Nanobody edits against ribosomal RNA large subunit methyltransferase H

A tryptophan on one of the target's helices stands out at this site, surrounded by aromatic side chains of the starting nanobody. The target is ribosomal RNA large subunit methyltransferase H from Bacteroidota. All structures and binding outcomes here are computed, and none comes from an assay.

Target sequence: MKIILLLVGKTEFPWVRSGIELYEERLKHYVSYQRIEIQELKATSSLTRQQIKEREGDAIMKYLKPNDELILMDERGEEFTSERFASQIEKKSIHGTKNVVFAIGGAYGFSDDIYKRANEKISLSKMTFSHQMVRVIFLEQLYRAYTIIKGEPYHHK

Starting nanobody: QVQLVESGGGLVQAGDSLRLSCAASGLTVEIIFMGWFRQAPGREREFVASIYLPAGKTYGTDSVKGRFAISRDNAKNTMYLQMNSLKPEDTAVYYCAALAWSASSGYGLYWGQGTQVTVSS

Predicted starting complex, target first:
């Protein structure tokens, strides 16, 4: 199973990038992993927020194969514990899922077409975070999930 | 709930050193990230230095590299910013920030109240 983290917009802050790289280095020992950063579009006099979402959605769609599982990081998504997250990751691996794509959208969120294509939506917290900080939080949770799956001493209930 | 308490600020001369402390307290939390940010009058808050825990990976902004060092005392749950060769442009309110996780409340981003650092020429 391969995990793909698909990000709309480059990682802007060096201290966020430092956190991303830390957990990516740890993840490489557990799972085939890739990060993809899609160019973020800026609002102009000729582009509305809705048009930006649609163009970003089209760009996201280009990275998706028909059988890829698309999971959106969305505040309205299902919250679950680190143990449940680990269990769901493990179930997808056992079921032979080839690619699991986790997407973090741009400043204006996801297009309707992306919501229709998505298999799941998850929320990492009840609190709102910037799209930059969500990247580090997700990778820490993914690393934590693999330590739970392997029974390693990192996660404490 | 995490509480962050900064200390060690003050008035110093250019070329002097200061050590800022940030003590974190709270029930059943894991601190994943700690960082220092600063805000000079009329300017936006800017990043200074960070440490990711428990690995201890650090990063400092270019303007303070070689002069400032971030560290943590694991036993005391306290982060430090050693500031050497201070310059008047380092004058700011310095804020401690932490990203913490708990089983009961999930992730939270927390800020201290700030400590004033003033460097006179």
């Amino acid at each position: 199973m391969k995990i793909i983290l698909l990000l709309v917009g480059k990682t802007e802050f060096p201290w966020v990038r430092s956190g991303i790289e830390l957990y990516e280095e740890r993840l490489k020992h557990y799972v085939s992993y890739q990060r993809i950063e899609i160019q973020e579009l800026k609002a102009t006099s000729s582009l509305t927020r809705q048009q930006i979402k649609e163009r970003e959605g089209d760009a996201i769609m280009k990275y998706l194969k028909p059988n890829d599982e698309l999971i959106l990081m969305d505040e309205r998504g299902e919250e679950f514990t680190s143990e449940r997250f680990a269990s769901q990751i493990e179930k997808k691996s056992i079921h032979g899922t080839k690619n699991v794509v986790f997407a973090i959208g741009g400043a204006y969120g996801f297009s309707d077409d992306i919501y229709k294509r998505a298999n799941e939506k998850i929320s990492l917290s009840k609190m709102t975070f910037s799209h930059q900080m969500v990247r580090v939080i997700f990778l820490e949770q993914l690393y934590r999930a693999y330590t739970i799956i392997k029974g390693e001493p990192y996660h404490h209930k | 709930q995490v509480q962050l308490v900064e200390s060690g600020g003050g008035l110093v001369q250019a070329g002097d050193s200061l050590r800022l402390s940030c003590a974190a307290s709270g029930l059943t939390v894991e601190i994943i990230f700690m960082g220092w940010f600063r805000q000079a009058p009329g300017r936006e808050r800017e990043f200074v230095a960070s440490i990711y825990l428990p690995a201890g990976k650090t990063y400092g902004t270019d303007s303070v590299k070689g002069r400032f060092a971030i560290s943590r005392d694991n036993a005391k749950n306290t982060m430090y910013l050693q500031m050497n060769s201070l310059k008047p442009e380092d004058t700011a309110v310095y804020y401690c920030a932490a990203l913490a996780w708990s089983a009961s409340s999930g992730y939270g981003l927390y800020w201290g109240q700030g400590t004033q650092v003033t460097v006179s020429s």

Numbering runs sequentially along each chain, without an antibody scheme. Each trial edits the working design, the best nanobody so far.

1. Status of Ile32→Ser, Tyr52→Phe and Tyr59→Trp together: predicted affinity falls far below the working design's. Before the edits, Ile32 rests against target Glu140, Tyr59 covers target Pro14 and Trp15, and Tyr52 hydrogen-bonds to the Trp15 backbone. Phenylalanine lacks the hydroxyl for that bond, but no reliable pose emerges and blame cannot be divided.

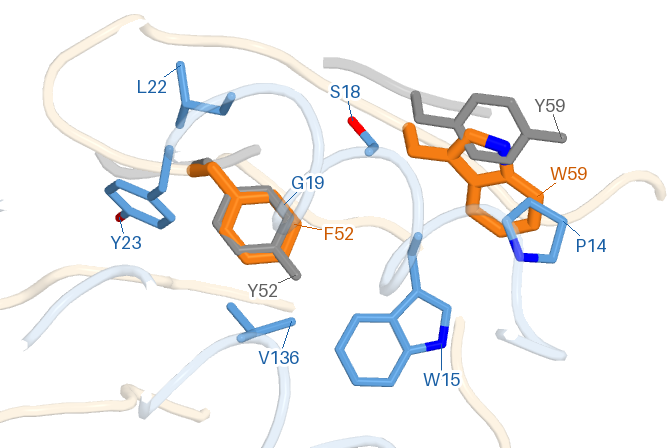
Tyr52→Phe and Tyr59→Trp near target Pro14 and Trp15, with old side chains gray, new ones orange and target residues blue. These views use one predicted model apiece and draw its polar contacts as dashes; the text follows the consensus of the predictions, so the two can differ.

2. Combining Phe33→Ser, Ala55→Gln and Tyr107→Gln leaves the modelled hold much looser. The original residues meet target Trp15, Leu22 and the patch around Phe129, respectively. Removing two aromatic rings plausibly costs packing, although the variant cannot be placed with confidence.

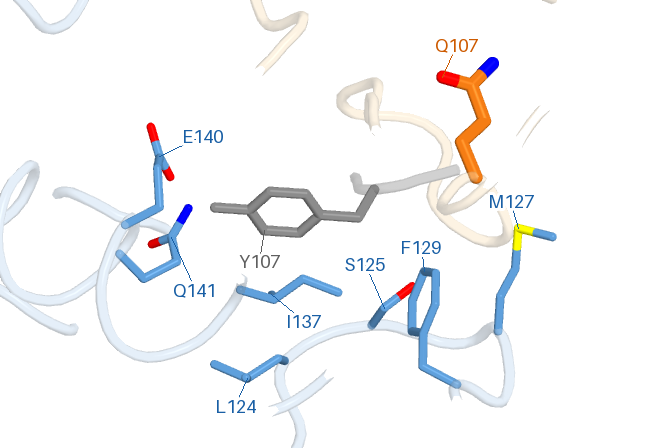
Tyr107→Gln, overlaid on the earlier pose, near target Phe129, Ile137 and Gln141.

3. The Tyr52→Met variant's predicted engagement fades sharply. In CDR2, Tyr52 supplements its hydrogen bond by lying against target Ser18, Gly19, Leu22 and Val136. Methionine's placement is uncertain, but its flexible chain probably replaces neither ring nor hydrogen-bond donor.

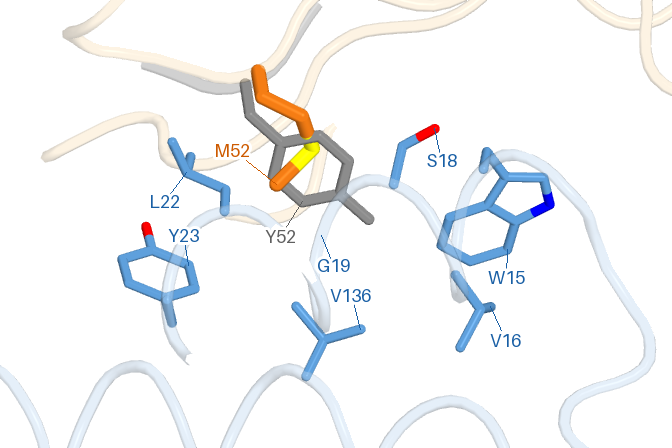
Tyr52→Met beside target Trp15, Gly19 and Leu22.

4. By the model's reckoning, the variant with Glu30→Pro, Lys57→Leu and Tyr59→Arg binds far more weakly than the working design. It gives up the charges that pair Glu30 with target Arg144 and Lys57 with target Glu21, along with Tyr59's ring. Any of these losses could matter, and the new contacts are unresolved.

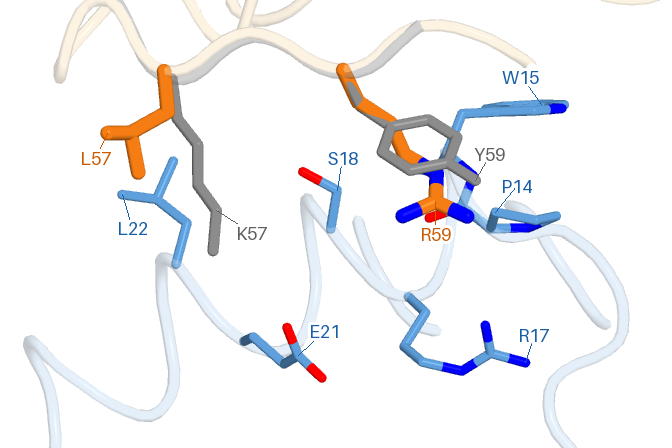
Tyr59→Arg and Lys57→Leu, overlaid on the earlier pose, near target Trp15 and Glu21.

5. Status of Tyr107→Arg: computed affinity is greatly diminished. This CDR3 tyrosine sits against target Phe129, Ile137 and Gln141 and hydrogen-bonds to Glu140 and Gln141. Arginine yields no dependable pose, suggesting that hydrogen-bond donors alone cannot replace a ring on this partly nonpolar patch.

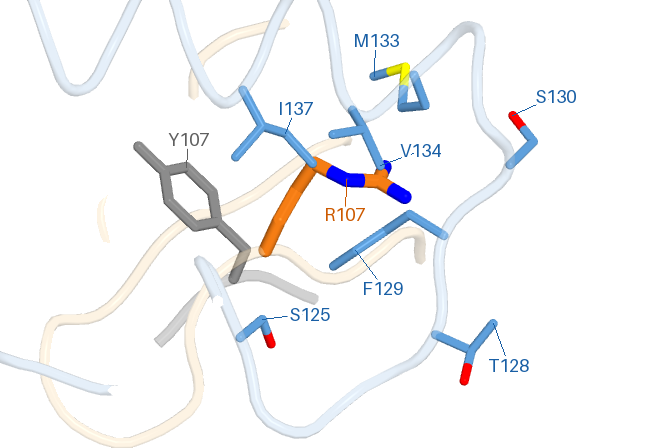
Tyr107→Arg, overlaid on the earlier pose, near target Phe129 and Ile137.

6. Tyr52→Asn leaves the predicted hold far looser, with no trustworthy pose. Asparagine can donate a hydrogen bond, but is probably too short to reach the target's Trp15 backbone and cover the helix as tyrosine does.

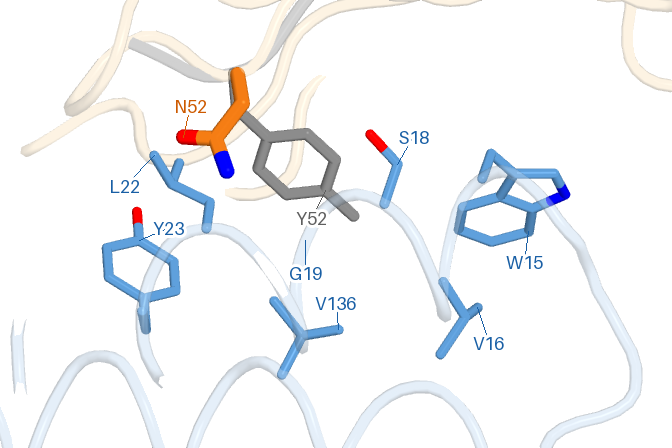
Tyr52→Asn, overlaid on the earlier pose, near target Trp15 and Ser18.

7. With Tyr52→His, Tyr59→Leu and Tyr107→Gly, modelled engagement fades. His52 touches target Ser18 and Leu22 without the backbone bond, Leu59 meets Ser18 instead of Pro14 and Trp15, and Gly107 merely grazes target Ser125. The pose shifts, bringing binder Leu109 onto target Met133 while binder Ala55 leaves Leu22 and binder Trp101 leaves His155. No edit's share is isolated.

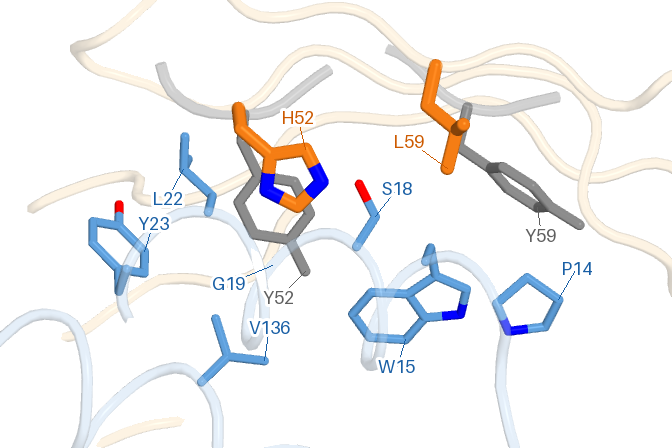
Tyr52→His and Tyr59→Leu near target Trp15, Ser18 and Leu22.

8. The model rates the Ser50→Lys variant a much weaker binder. Ser50, in CDR2, only brushes target Trp15. A long, charged lysine may crowd the aromatic cluster there, though no firm pose confirms this.

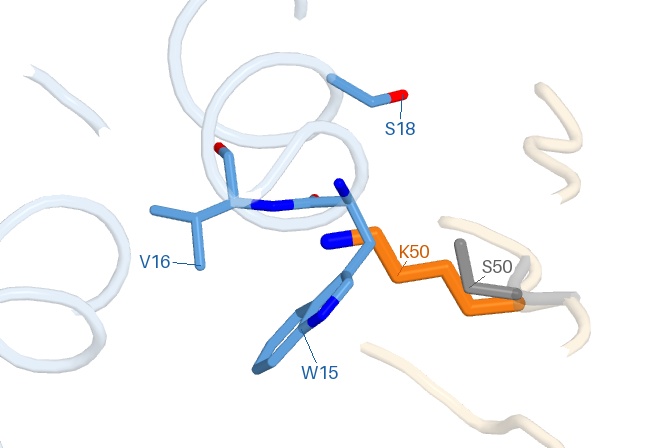
Ser50→Lys, overlaid on the earlier pose, beside target Trp15.

9. Status of Lys57→Ser: predicted affinity drops steeply, and the starting nanobody remains the working design. The variant's pose is unsettled, but short, neutral serine cannot maintain the salt bridge to target Glu21, which may matter in this design.

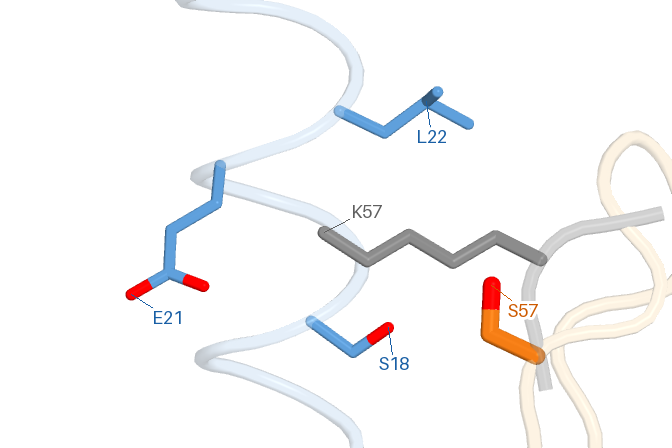
Lys57→Ser near target Ser18, Glu21 and Leu22.

10. Tyr52→Trp leaves the computed hold tighter and enters the working design. Tryptophan keeps the bond to the target's Trp15 backbone and the packing against Ser18, Gly19 and Val136, though Leu22 drops out. The backbone of binder Leu53 gains a hydrogen bond to target Tyr23. A broad ring bearing a donor seems to suit the space over Gly19, which has no side chain.

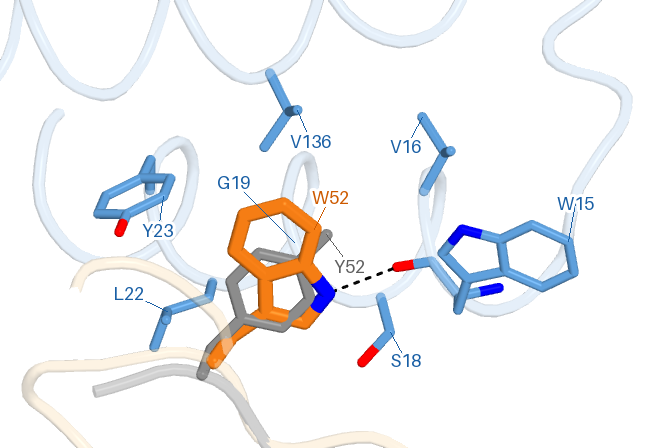
Tyr52→Trp beside target Trp15, Ser18, Gly19 and Val136.

11. The Pro54→Leu variant's predicted engagement intensifies, and the edit is carried forward. Proline contacts target Arg26 and Tyr154, while leucine also reaches Leu22, Tyr23 and Tyr143, probably filling this largely nonpolar patch better. Elsewhere, binder Lys57 gains a hydrogen bond to the target's Ser18 backbone, binder Tyr107 settles against Glu140, and Leu53 loses its bond to Tyr23.

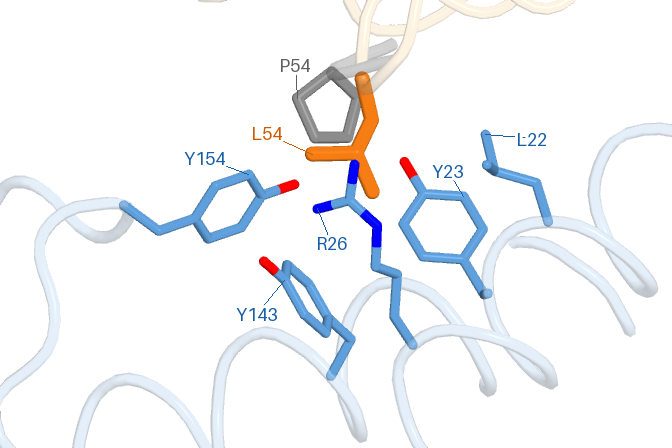
Pro54→Leu among target Leu22, Tyr23, Arg26, Tyr143 and Tyr154.

12. By the model's reckoning, Leu53→Val, Trp101→Phe and Leu109→Phe together make a stronger binder, and all are kept. Position 53 has no consistent target contact before or after. In CDR3, Phe101 retains target Arg144 but releases His155, and Phe109 lies against target Met133, whereas leucine only skimmed Phe129. That new nonpolar contact may help, but the credit belongs to the set.

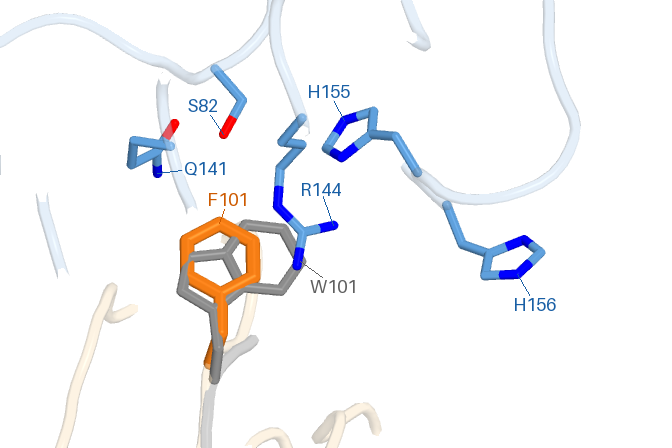
Trp101→Phe near target Arg144 and His155.

13. Status of Ala55→Phe: predicted affinity is roughly retained, and the edit is not adopted. Alanine scarcely reaches target Leu22 and Arg26, while phenylalanine presses against both and Tyr23. Binder Leu54 loses its Arg26 contact, so the neighbours may simply be trading surface.

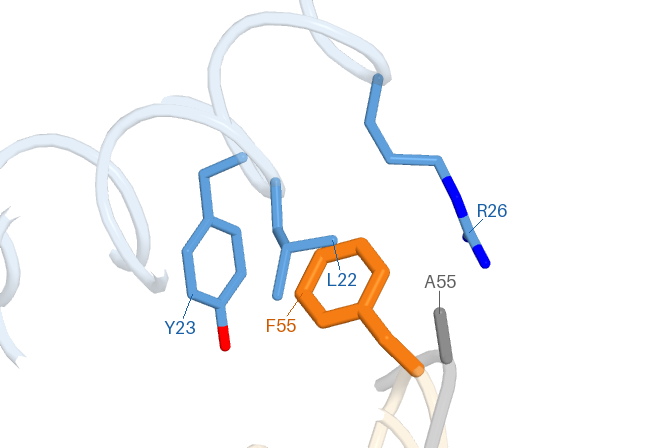
Ala55→Phe beside target Leu22, Tyr23 and Arg26.

14. Glu30→Asp leaves the modelled hold about as it was, so Glu30 stays in CDR1. Either acid forms the salt bridge to target Arg144, suggesting that length is not critical. New contacts from binder Tyr59, Ala103 and Tyr107 to target Trp15, Lys157 and the Gln141 backbone, respectively, bring no evident benefit.

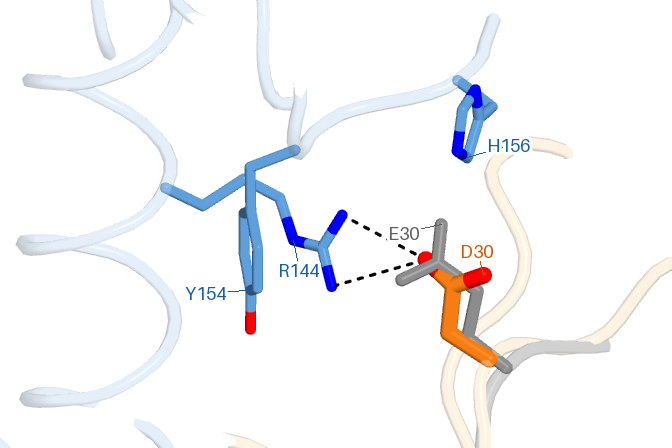
Glu30→Asp near target Arg144, Tyr154 and His156.

15. With Lys57→Ser applied to the current working design, predicted engagement remains about steady, and Lys57 stays. Here lysine bonds to the target's Ser18 backbone and leans on Leu22, with no Glu21 salt bridge. Serine hardly reaches Leu22, while binder Tyr107 gains a bond to the target's Gln141 backbone. The contrast with trial 9 suggests that the intervening edits reduce reliance on this lysine.

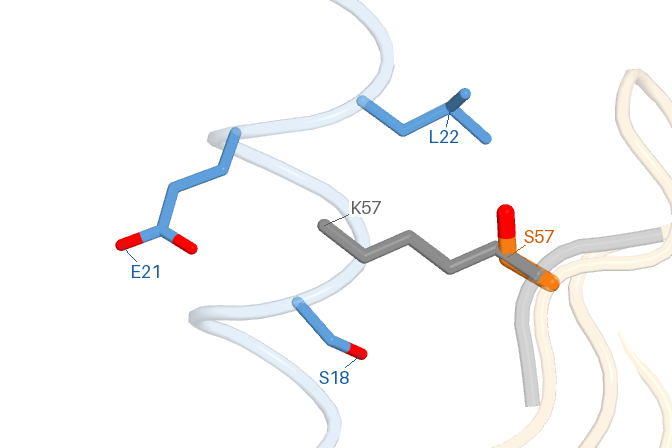
Lys57→Ser beside target Ser18, Glu21 and Leu22.

The best design overall comes from trial 12 and carries Tyr52→Trp, Leu53→Val, Pro54→Leu, Trp101→Phe and Leu109→Phe. It is predicted to bind far better than the start, with a confidently modelled interface.

Final nanobody: QVQLVESGGGLVQAGDSLRLSCAASGLTVEIIFMGWFRQAPGREREFVASIWVLAGKTYGTDSVKGRFAISRDNAKNTMYLQMNSLKPEDTAVYYCAALAFSASSGYGFYWGQGTQVTVSS

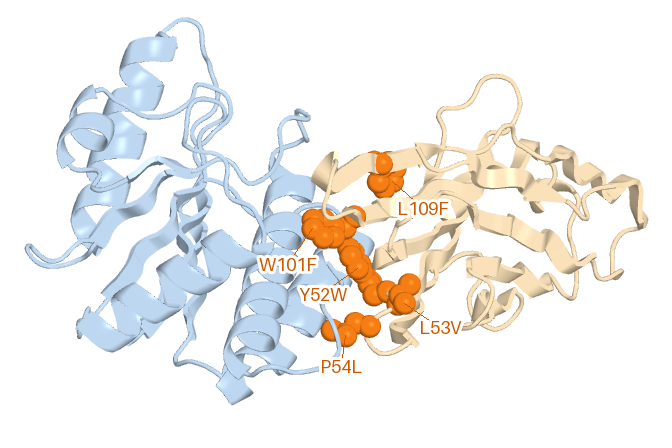
The final complex, with the target pale blue, the binder pale orange and side chains that differ from the start as orange spheres.

The predictions favor a largely aromatic binding surface. Binder position 52 does best with a large ring that hydrogen-bonds to the target's Trp15 backbone, tryptophan ahead of tyrosine. Leucine suits position 54, between target Leu22, Tyr143 and Tyr154, and tyrosine at 107 combines packing with bonds to target Glu140 and Gln141. Binder Phe33, Phe37 and Phe47 surround target Trp15, and Leu99 and Phe109 cover target Met133, although none is tested alone. Either acid serves at position 30, opposite target Arg144.

The predictions argue against methionine or asparagine at 52, arginine at 107 and lysine at 50. Phenylalanine at 55 adds no clear gain, and serine at 57 is tolerated only in the later design.